The surface that the binder covers is a mixed patch of helices and the loops beside them, with a small contribution from a strand. Acidic side chains are prominent, but basic, neutral polar and oily ones lie among them, and in the loops some of the protein backbone is exposed. A binder here must therefore satisfy charge, hydrogen bonding and hydrophobic contact within a small area. The target is a bacterial DUF134 domain-containing protein, a family named for a domain of unknown function. The binder is a nanobody, a single antibody domain that usually reaches its target through three loops, CDR1, CDR2 and CDR3.

The structures are computed, and so are the outcomes: each effect comes from comparing how a structure prediction model rates the modelled interfaces, not from a measurement. Whether any of these designs binds in reality is unknown. Each candidate alters the current lead, and its replacements are kept only if it is predicted to bind better. Numbering runs sequentially along each chain, not by an antibody scheme.

Target sequence: MTKLQQIPLFQDELEAMRLCDGEELTQDDAGKNMGVSRGTVQRLLAVGRKKMVRALTEGKALIIKNEQ

Starting nanobody: QVQLVESGGGSVQAGGSLRLSCAASGNTSSIDLLGWFRQAPGKEREGVAALRKLTGFRYYADSVKGRFTVSLDNAKNTVYLQMNSLKPEDTALYYCAAVLKKKGVEWNDPEEYDYWGQGTQVTVSA

Backbone model:
């Protein structure tokens, strides 16, 4: 079995995408839910979406990890 | 169809630690959000911490950030609340609660939660 290289996807990045891309909340509403600013949600979305694209285009596994 | 049973409450002096457990049984595969609430005498029930099962994201009230940690053991369907650096103001009856899958749920709104445990008392003396 081929061993895939791994990209760490942090839980806050995934939750932001779930709220905005899955549940279609605005970034403001997602920030309220997560207890962070809208700007923080924007950063999490940008990073998380890039990681998703990298995993798909580079044949790598996404591994869900804590923010630490 | 979900049953929640809390344990681990007790008395401790300020600065101490306790770990609460909440065992979930029944139709647990439909649970999306597991939360801890607390209610002190004469006060309204307030959200303390919660865990989104799908993403693993953990929510905390500002008053407990850095001191409390919520976690989940999926194999045992048990959610934990590790409470460190306890203060007298943490004294309350602590409840475990669960939300089945639905959109737009705010983690700290008790009216959104479908199932509740009976509560376990935590008392922190000065």

### Arg52→Trp

The first candidate changes one CDR2 residue, Arg52→Trp. The starting design has no dependable modelled pose, so the contacts of the old arginine cannot be stated.

Given Arg52→Trp, the variant is expected to surpass the starting design in binding the target, and it becomes the current lead. Trp52 is modelled against Glu15 and Arg18, on one of the target's helices. A likely reason is that a broad aromatic ring can cover both residues without bringing a second positive charge towards Arg18.

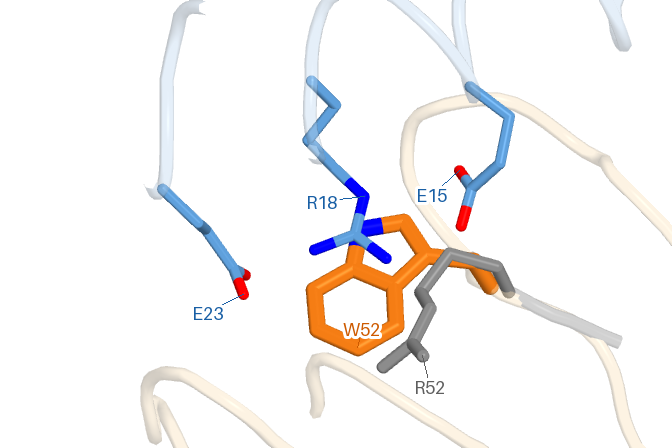
Close-up of Arg52→Trp, with the old side chain in gray, the new one in orange and target residues Glu15, Arg18 and Glu23 in blue. In every panel, a dashed line is a polar contact in that particular model; some don't hold up in repeat predictions, and the text doesn't count them.

### Gly56→Arg, Lys103→Pro and Glu106→Val

This candidate combines Gly56→Arg in CDR2 with Lys103→Pro and Glu106→Val in CDR3. In the current lead all three positions make only slight contact: Gly56 with the target's Gln11, Lys103 with Glu23, and Glu106 with Asn33.

Grafting the three replacements onto the current lead is predicted to loosen its grip on the target, so none is kept. No reliable pose emerges, and the new contacts are unknown. Two charged side chains are lost from CDR3 while a bulky one enters CDR2, but the result cannot be assigned to any one of these changes.

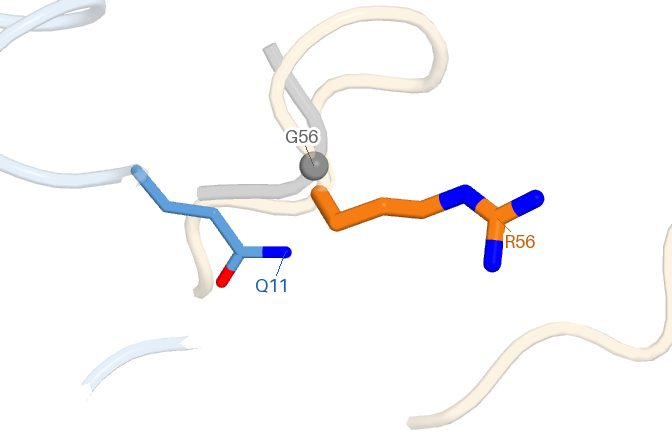
Close-up of Gly56→Arg, with target residue Gln11.

### Tyr59→Lys

Tyr59, in CDR2, hydrogen-bonds to the target's Glu15 and rests against Asn33 and Met34. The candidate makes the single replacement Tyr59→Lys.

Tyr59→Lys, compared with the current lead, is predicted to enhance affinity for the target, and it is carried forward. The modelled pose shifts. The Lys59 side chain now hydrogen-bonds to the backbone of Gly35, in a target loop, and lies against that residue. Trp52 gives up Arg18 but gains a hydrogen bond to Asn33 and contact with Asn33 and Met34, while a backbone hydrogen bond from Gly104 to Glu23 disappears. The probable advantage is that a long, polar side chain can reach exposed backbone and leave room for the tryptophan.

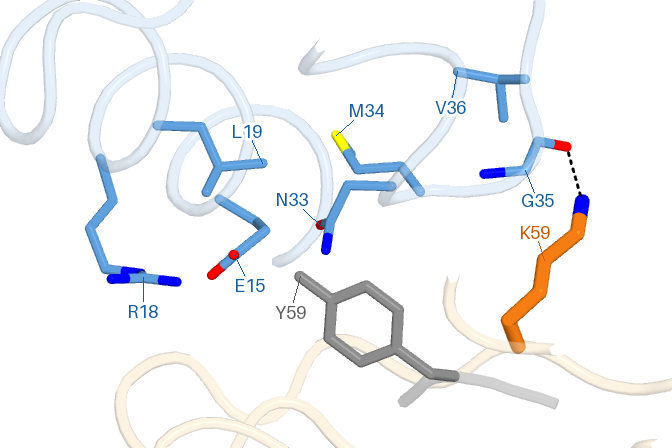
Close-up of Tyr59→Lys, with target residues Glu15, Arg18, Leu19, Asn33, Met34, Gly35 and Val36.

### Lys103→Pro and Gly104→Asn

Two neighbours in CDR3 change together, Lys103→Pro and Gly104→Asn. In the shifted pose, Lys103 hydrogen-bonds to the backbone of Glu23 and packs against Glu23 and Leu25. Gly104 lightly touches Leu25, Asp29 and Asn33.

If this pair is introduced, the predicted verdict for binding is a large impairment, and the current lead stands. The model offers no trustworthy pose for the pair. Proline cannot replace the lysine's charge or its side-chain hydrogen bond, which may contribute, but the pair does not show which replacement does the harm.

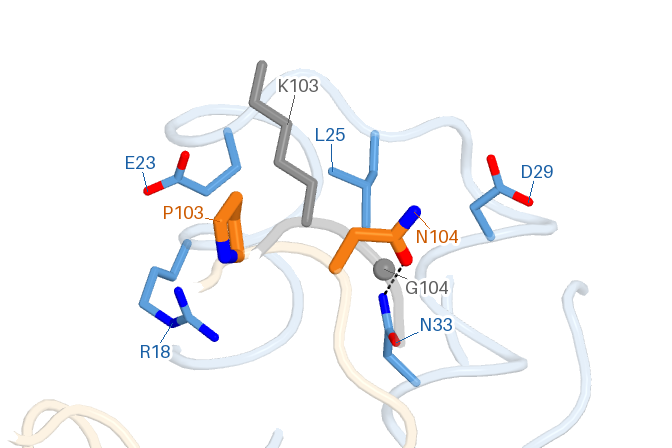
Close-up of Lys103→Pro and Gly104→Asn, with target residues Arg18, Glu23, Leu25, Asp29 and Asn33.

### Lys103→Pro

Here Lys103→Pro is made alone. The lysine it removes is the one that hydrogen-bonds to the backbone of Glu23 and packs on Glu23 and Leu25.

Given Lys103→Pro, the variant is expected to fall far short of the current lead in binding the target, and it is set aside. Again the pose cannot be trusted, so there are no new contacts to describe. In this setting, losing a positive charge beside acidic Glu23 is a plausible cause.

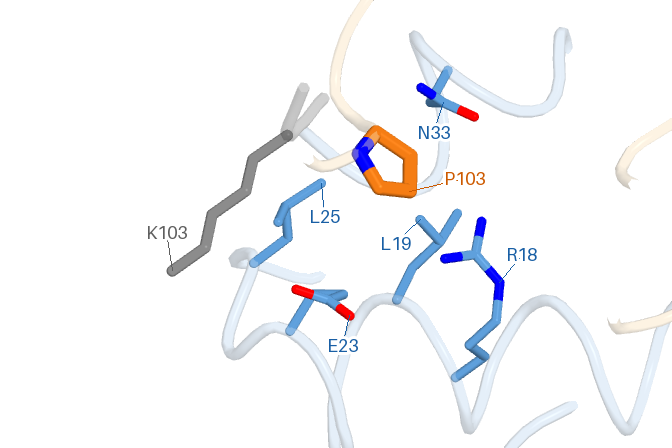
Close-up of Lys103→Pro, with target residues Arg18, Leu19, Glu23, Leu25 and Asn33.

### Phe57→Tyr and Lys103→Pro

Lys103→Pro returns, now joined by Phe57→Tyr in CDR2. Phe57 packs on Gln11, Asp12, Glu15, Met34 and Glu67 of the target; Lys103 keeps the contacts with Glu23 and Leu25 already described.

Grafting the pair onto the current lead is predicted to improve its grip on the target, and both replacements are carried forward. Tyr57 keeps every contact of the phenylalanine and adds a side-chain hydrogen bond to the backbone of Met34. Pro103 still packs on Glu23. Since the proline alone is predicted to be costly, the tyrosine appears to make the difference in its company, probably through its added hydroxyl. What the tyrosine would do by itself is untested.

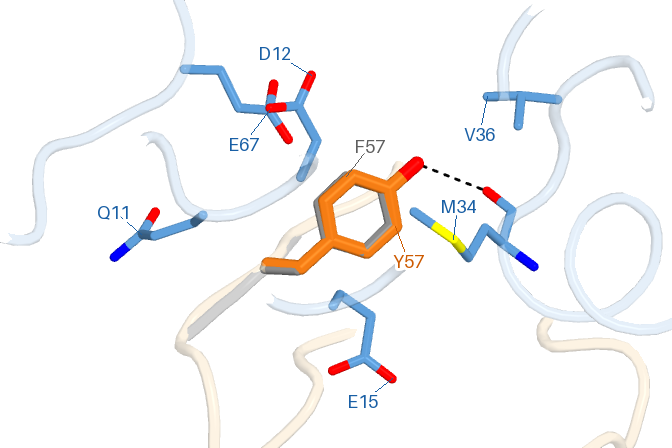
Close-up of Phe57→Tyr, with target residues Gln11, Asp12, Glu15, Met34, Val36 and Glu67.

### Gly104→Asn and Glu112→Asp

This candidate pairs two CDR3 replacements, Gly104→Asn and Glu112→Asp. Gly104 lightly touches Leu25, Asp29 and Asn33, whereas Glu112 has no lasting contact with the target.

The pair, compared with the current lead, is predicted to reduce affinity for the target, and neither replacement is kept. Asn104 does form a hydrogen bond to Asn33, but Trp52 loses its own hydrogen bond to that residue, along with its packing on Asn33 and Met34. One reading is that the added side chain competes for Asn33 and displaces a larger aromatic contact. Asp112 still touches nothing steadily.

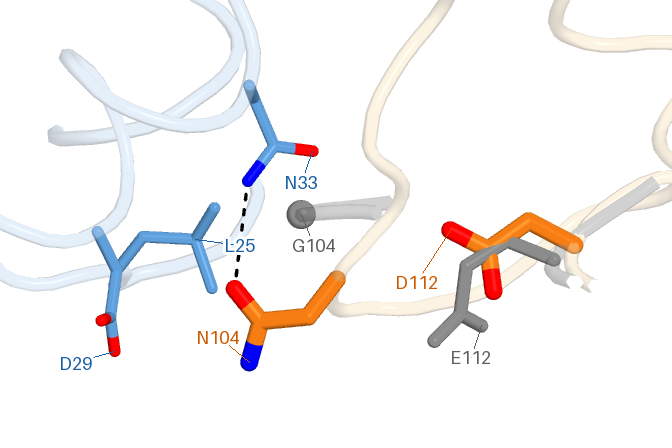
Close-up of Gly104→Asn and Glu112→Asp, with target residues Leu25, Asp29 and Asn33.

### Trp52→Tyr, Lys59→Leu and Pro103→Asn

Three contact residues change at once: Trp52→Tyr and Lys59→Leu in CDR2, and Pro103→Asn in CDR3. Trp52 packs on Glu15, Asn33 and Met34 and hydrogen-bonds to Asn33. Lys59 holds the backbone of Gly35, and Pro103 packs on Glu23.

If these three are introduced, the expected verdict for binding is a severe impairment, and the current lead is unchanged. Tyr52 keeps Glu15 and the hydrogen bond to Asn33 but no longer packs on Asn33 or Met34. Leu59 turns to Met34, and Asn103 only grazes Glu23 and Leu25. Elsewhere, Tyr57 leaves Gln11 and Glu106 leaves Lys32. A smaller ring and the loss of a lysine that reached backbone both fit the result, though their shares cannot be separated.

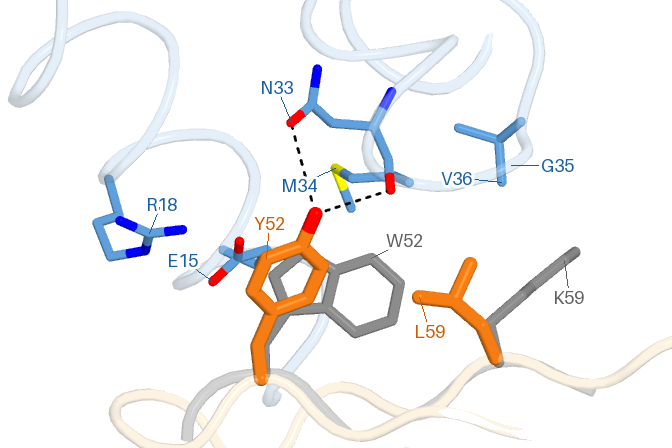
Close-up of Trp52→Tyr and Lys59→Leu, with target residues Glu15, Arg18, Asn33, Met34, Gly35 and Val36.

### Leu54→Phe, Tyr57→Lys and Glu106→Val

The next three replacements are Leu54→Phe and Tyr57→Lys in CDR2 and Glu106→Val in CDR3. Leu54 packs on Arg18 and Glu106 on Lys32. Tyr57 spans Gln11, Asp12, Glu15, Met34 and Glu67, and hydrogen-bonds to the backbone of Met34.

Given these replacements, the variant is expected to fall far short of the current lead in binding the target, and all three are dropped. No dependable pose remains to show what the new side chains touch. Losing the tyrosine's aromatic ring and the glutamate's negative charge near Lys32 may both matter, but the combination isolates neither.

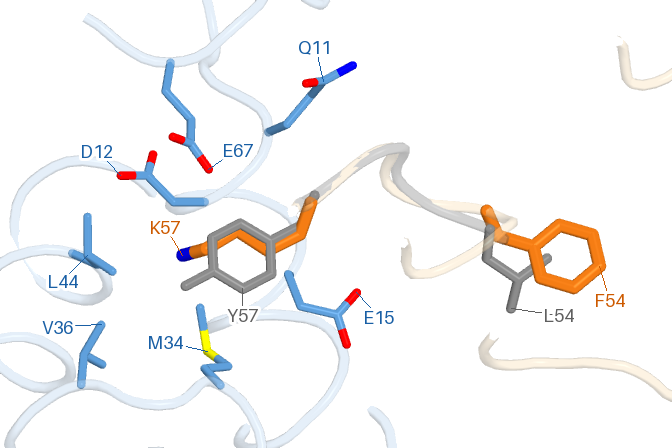
Close-up of Tyr57→Lys and Leu54→Phe laid onto the earlier design's pose, with target residues Gln11, Asp12, Glu15, Met34, Val36, Leu44 and Glu67.

### Gly104→Asn and Glu106→Thr

In CDR3, Gly104→Asn is now paired with Glu106→Thr. Gly104 has its light contacts with Leu25, Asp29 and Asn33, and Glu106 packs on Lys32.

Grafting this pair onto the current lead is predicted to loosen its grip on the target, so neither replacement is retained. Asn104 touches the same three residues just as lightly, and Thr106 has no steady contact. The backbone of Pro103 gains a hydrogen bond to Asn33, but Trp52 stops packing on that residue. The weakened tryptophan contact is a possible cause; the pair leaves open which replacement is responsible.

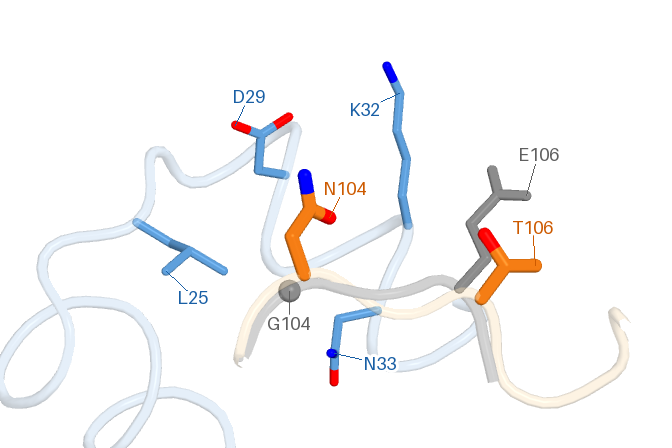
Close-up of Gly104→Asn and Glu106→Thr, with target residues Leu25, Asp29, Lys32 and Asn33.

### Asp32→Asn

Attention moves to CDR1 with the single replacement Asp32→Asn. Asp32 makes no steady contact with the target.

Asp32→Asn, compared with the current lead, is predicted to reduce affinity for the target strongly, and it is not adopted. The modelled pose is no longer reliable. The contacts do not explain so large an effect from a residue that touches nothing steadily. The one certain chemical change is the loss of a negative charge, which may matter at longer range or within the nanobody itself.

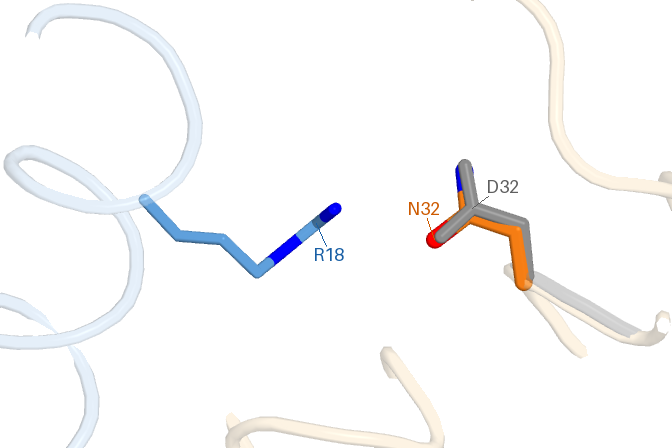
Close-up of Asp32→Asn laid onto the earlier design's pose, with target residue Arg18.

### Lys53→Arg, Glu106→Thr and Asp109→Arg

This candidate joins Lys53→Arg in CDR2 to Glu106→Thr and Asp109→Arg in CDR3. Glu106 packs on Lys32; Lys53 and Asp109 have no steady contact with the target.

If the three are introduced, the predicted verdict for binding is improvement, and all are carried forward. Thr106 only brushes Lys32 and Asn33, while Arg53 and Arg109 remain free of steady contact. Pro103, however, now also packs on Leu25. That gain is modest, and the contacts do not fully account for the outcome. The shift towards positive charge may suit an acid-rich surface, but no single replacement can claim the credit.

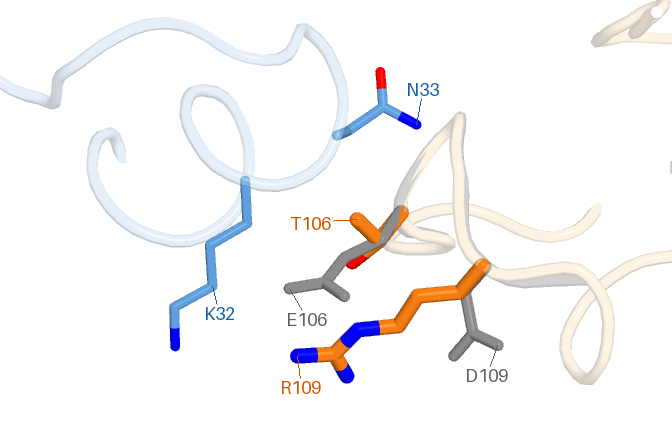
Close-up of Glu106→Thr and Asp109→Arg, with target residues Lys32 and Asn33.

### Lys101→Arg and Gly104→Asn

Gly104→Asn reappears, this time beside Lys101→Arg, also in CDR3. Lys101 has no steady contact, and Gly104 now lightly touches Leu25 and Asn33.

Given this pair, the variant is expected to fall far short of the current lead in binding the target, and the lead stays as it is. Asn104 brushes Asp29 and Asn33, and Arg101 makes no steady contact. Trp52 loses its packing on Asn33, and Pro103 its packing on Leu25. Because Lys101→Arg preserves the charge, the bulk added at position 104 is the likelier source of trouble, though the pair cannot prove it.

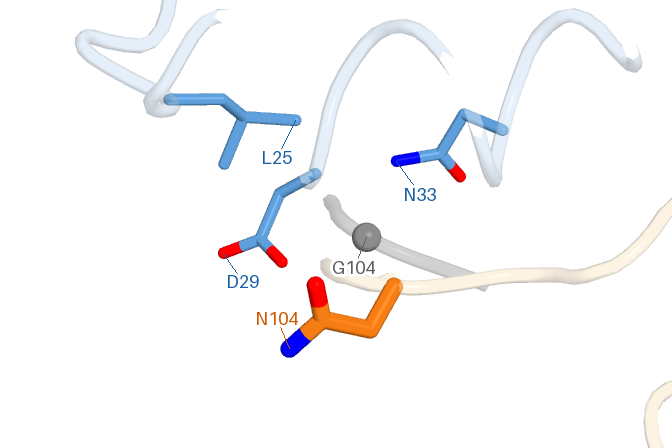
Close-up of Gly104→Asn, with target residues Leu25, Asp29 and Asn33.

### Gly56→Pro and Pro103→Arg

One replacement falls in each of two loops: Gly56→Pro in CDR2 and Pro103→Arg in CDR3. Gly56 barely meets Gln11, while Pro103 packs on Glu23 and Leu25.

Grafting both onto the current lead is predicted to loosen its grip on the target greatly, and neither is kept. Yet the modelled contacts look richer. Pro56 packs on Gln11 and Ile64, Arg103 hydrogen-bonds to the backbone of Glu24 and forms a salt bridge with Asp29, and Asp32 forms one with Arg18. The contacts therefore do not explain the result. It does caution that new polar links need not repay the loss of compact packing on Glu23 and Leu25.

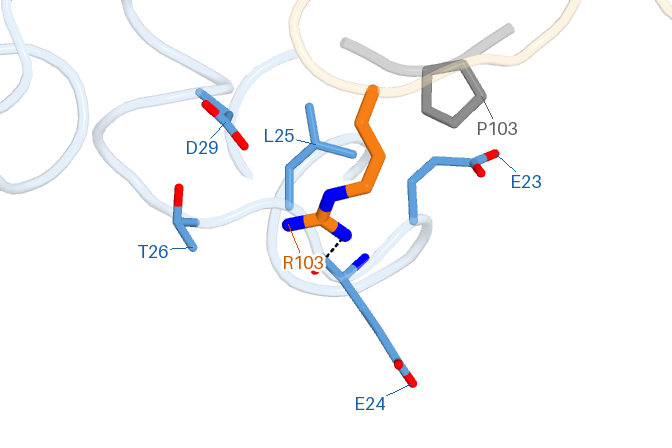
Close-up of Pro103→Arg, with target residues Glu23, Glu24, Leu25, Thr26 and Asp29.

### Gly104→Asn

Gly104→Asn is now made alone. The glycine it replaces touches Leu25 and Asn33 only lightly.

Gly104→Asn, compared with the current lead, is predicted to reduce affinity for the target, and the glycine stays. Asn104 packs on Asp29 instead. This isolates the replacement: even with a new contact, a side chain here is predicted to be a net cost, perhaps because the space suits a residue without one.

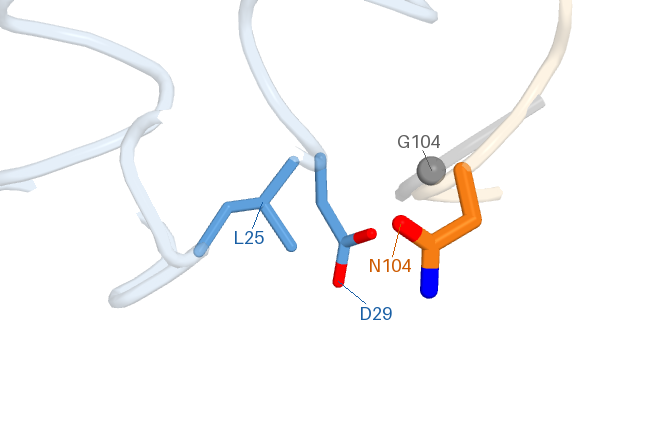
Close-up of Gly104→Asn, with target residues Leu25 and Asp29.

### Thr55→Asn

Thr55, in CDR2, packs on Leu14 and Glu15 and hydrogen-bonds to Glu15. The candidate makes the single replacement Thr55→Asn.

If Thr55→Asn is introduced, the predicted verdict for binding is a large impairment, and the threonine is retained. No credible pose shows where the asparagine goes. Threonine offers a methyl group and a hydroxyl together, which fits a site with oily Leu14 beside acidic Glu15; asparagine stays polar but lacks that methyl, a likely part of the loss.

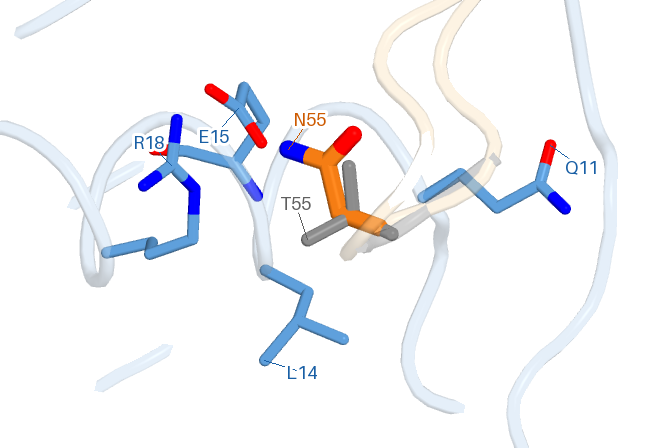
Close-up of Thr55→Asn laid onto the earlier design's pose, with target residues Gln11, Leu14, Glu15 and Arg18.

### Lys102→Arg and Glu112→Asp

Two conservative CDR3 replacements come together, Lys102→Arg and Glu112→Asp. Neither old residue has a steady contact with the target.

Given this pair, the variant is expected to surpass the current lead in binding the target, and both replacements are carried forward. Arg102 and Asp112 also touch nothing steadily, but the backbone of Trp107 gains a hydrogen bond with the backbone of Asn33. Since both charges are preserved, a small adjustment of the loop is a reasonable guess, and the two contributions remain unseparated.

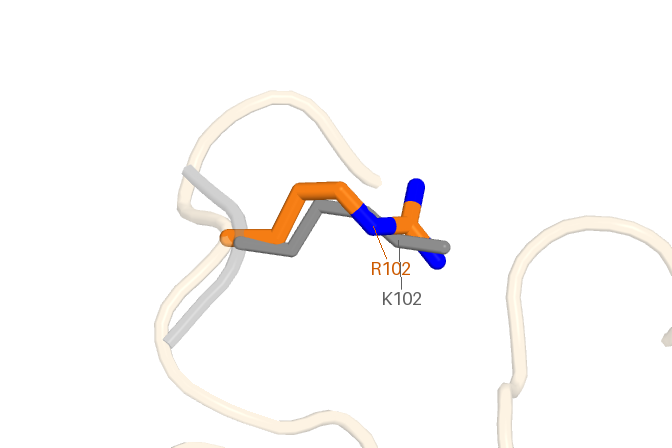
Close-up of Lys102→Arg, with no target residue near enough to be drawn.

### Lys59→Tyr and Thr106→Asp

This candidate restores the original residue at one position, Lys59→Tyr in CDR2, and adds Thr106→Asp in CDR3. Lys59 hydrogen-bonds to the backbone of Gly35 and packs on it, while Thr106 lightly touches Lys32 and Asn33.

Grafting the pair onto the current lead is predicted to loosen its grip on the target severely, and both are rejected. No firm pose survives to show the new contacts. The loss of the lysine's hold on Gly35 agrees with the earlier gain from Tyr59→Lys alone, but the contribution of Asp106 is unknown.

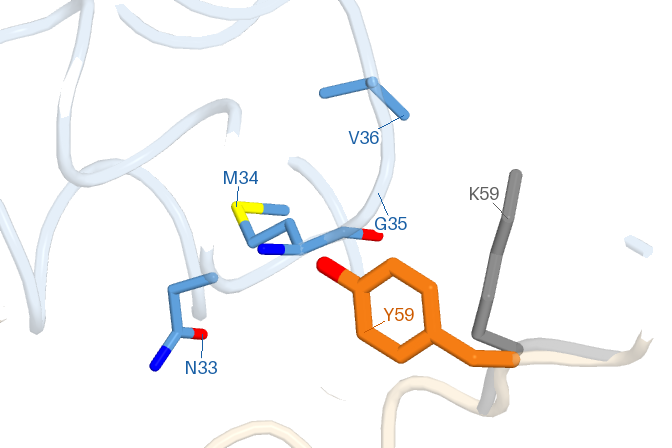
Close-up of Lys59→Tyr laid onto the earlier design's pose, with target residues Asn33, Met34, Gly35 and Val36.

### Leu34→Val, Trp52→Arg and Pro103→Arg

Three loops are altered here: Leu34→Val in CDR1, Trp52→Arg in CDR2 and Pro103→Arg in CDR3. Leu34 has no steady contact. Trp52 packs on Glu15, Asn33 and Met34 and hydrogen-bonds to Asn33. Pro103 packs on Glu23 and Leu25, and its backbone hydrogen-bonds to Asn33.

The trio, compared with the current lead, is predicted to reduce affinity for the target by a wide margin, and the lead is unchanged. Arg52 forms a salt bridge with Glu15 and keeps the hydrogen bond to Asn33, but it sits near the like charge of Arg18 and no longer packs on Asn33 or Met34. Arg103 retains only Leu25, Val34 makes no steady contact, and Tyr57 loses Gln11. Charge repulsion and lost aromatic packing probably contribute, without a clear division between the replacements.

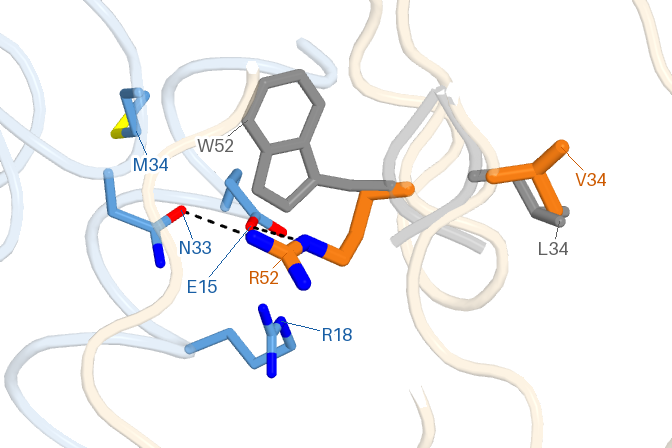
Close-up of Trp52→Arg and Leu34→Val, with target residues Glu15, Arg18, Asn33 and Met34.

### The final lead and what the target wants

The best design overall is the lead established by Lys102→Arg and Glu112→Asp. It differs from the start by Arg52→Trp, Lys53→Arg, Phe57→Tyr, Tyr59→Lys, Lys102→Arg, Lys103→Pro, Glu106→Thr, Asp109→Arg and Glu112→Asp. It is predicted to bind far better than the start, through a confidently modelled interface.

Final nanobody: QVQLVESGGGSVQAGGSLRLSCAASGNTSSIDLLGWFRQAPGKEREGVAALWRLTGYRKYADSVKGRFTVSLDNAKNTVYLQMNSLKPEDTALYYCAAVLKRPGVTWNRPEDYDYWGQGTQVTVSA

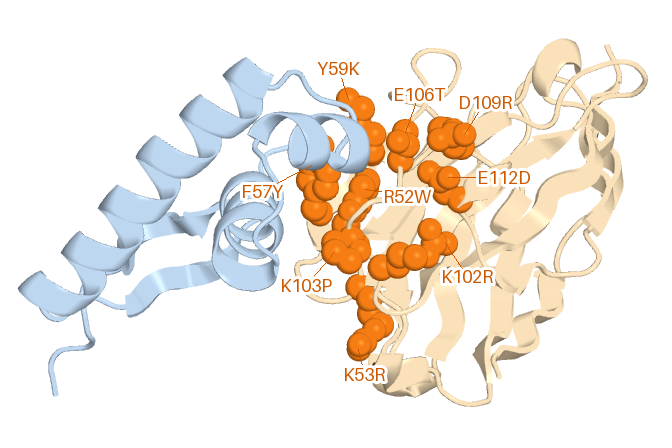
The whole final complex, with the target in pale blue, the binder in pale orange and the side chains that differ from the start as orange spheres.

For this target, the predictions favor a CDR2 that carries most of the interface. Position 52 calls for a large aromatic: tryptophan spans Glu15, Asn33 and Met34, while arginine and tyrosine appear there only in losing combinations. Position 55 calls for a small side chain with both a methyl and a hydroxyl, to meet Leu14 and Glu15. Position 57 favors tyrosine, which covers the helix from Gln11 to Glu15 and reaches the backbone of Met34, and position 59 favors lysine, which holds the backbone of Gly35. Leu54 adds packing on Arg18, though it is never tested alone.

CDR3 works best in these models as a compact partner. Proline at 103 packs on Glu23 and Leu25, but its value depends on context: it is costly alone before Tyr57 is present and favorable when the two arrive together. Glycine at 104 should remain, since asparagine is predicted to be harmful alone and is present in a losing candidate every time. Backbone hydrogen bonds from positions 103, 105 and 107 converge on Asn33, making that residue a shared anchor.

The predictions also favor keeping Asp32, for reasons the contacts do not reveal. They advise against placing a positive charge close to Arg18, and against trading packing for new polar links without testing the exchange. The replacements at 53, 102, 106, 109 and 112 belong to favorable groups, but their separate worth remains open.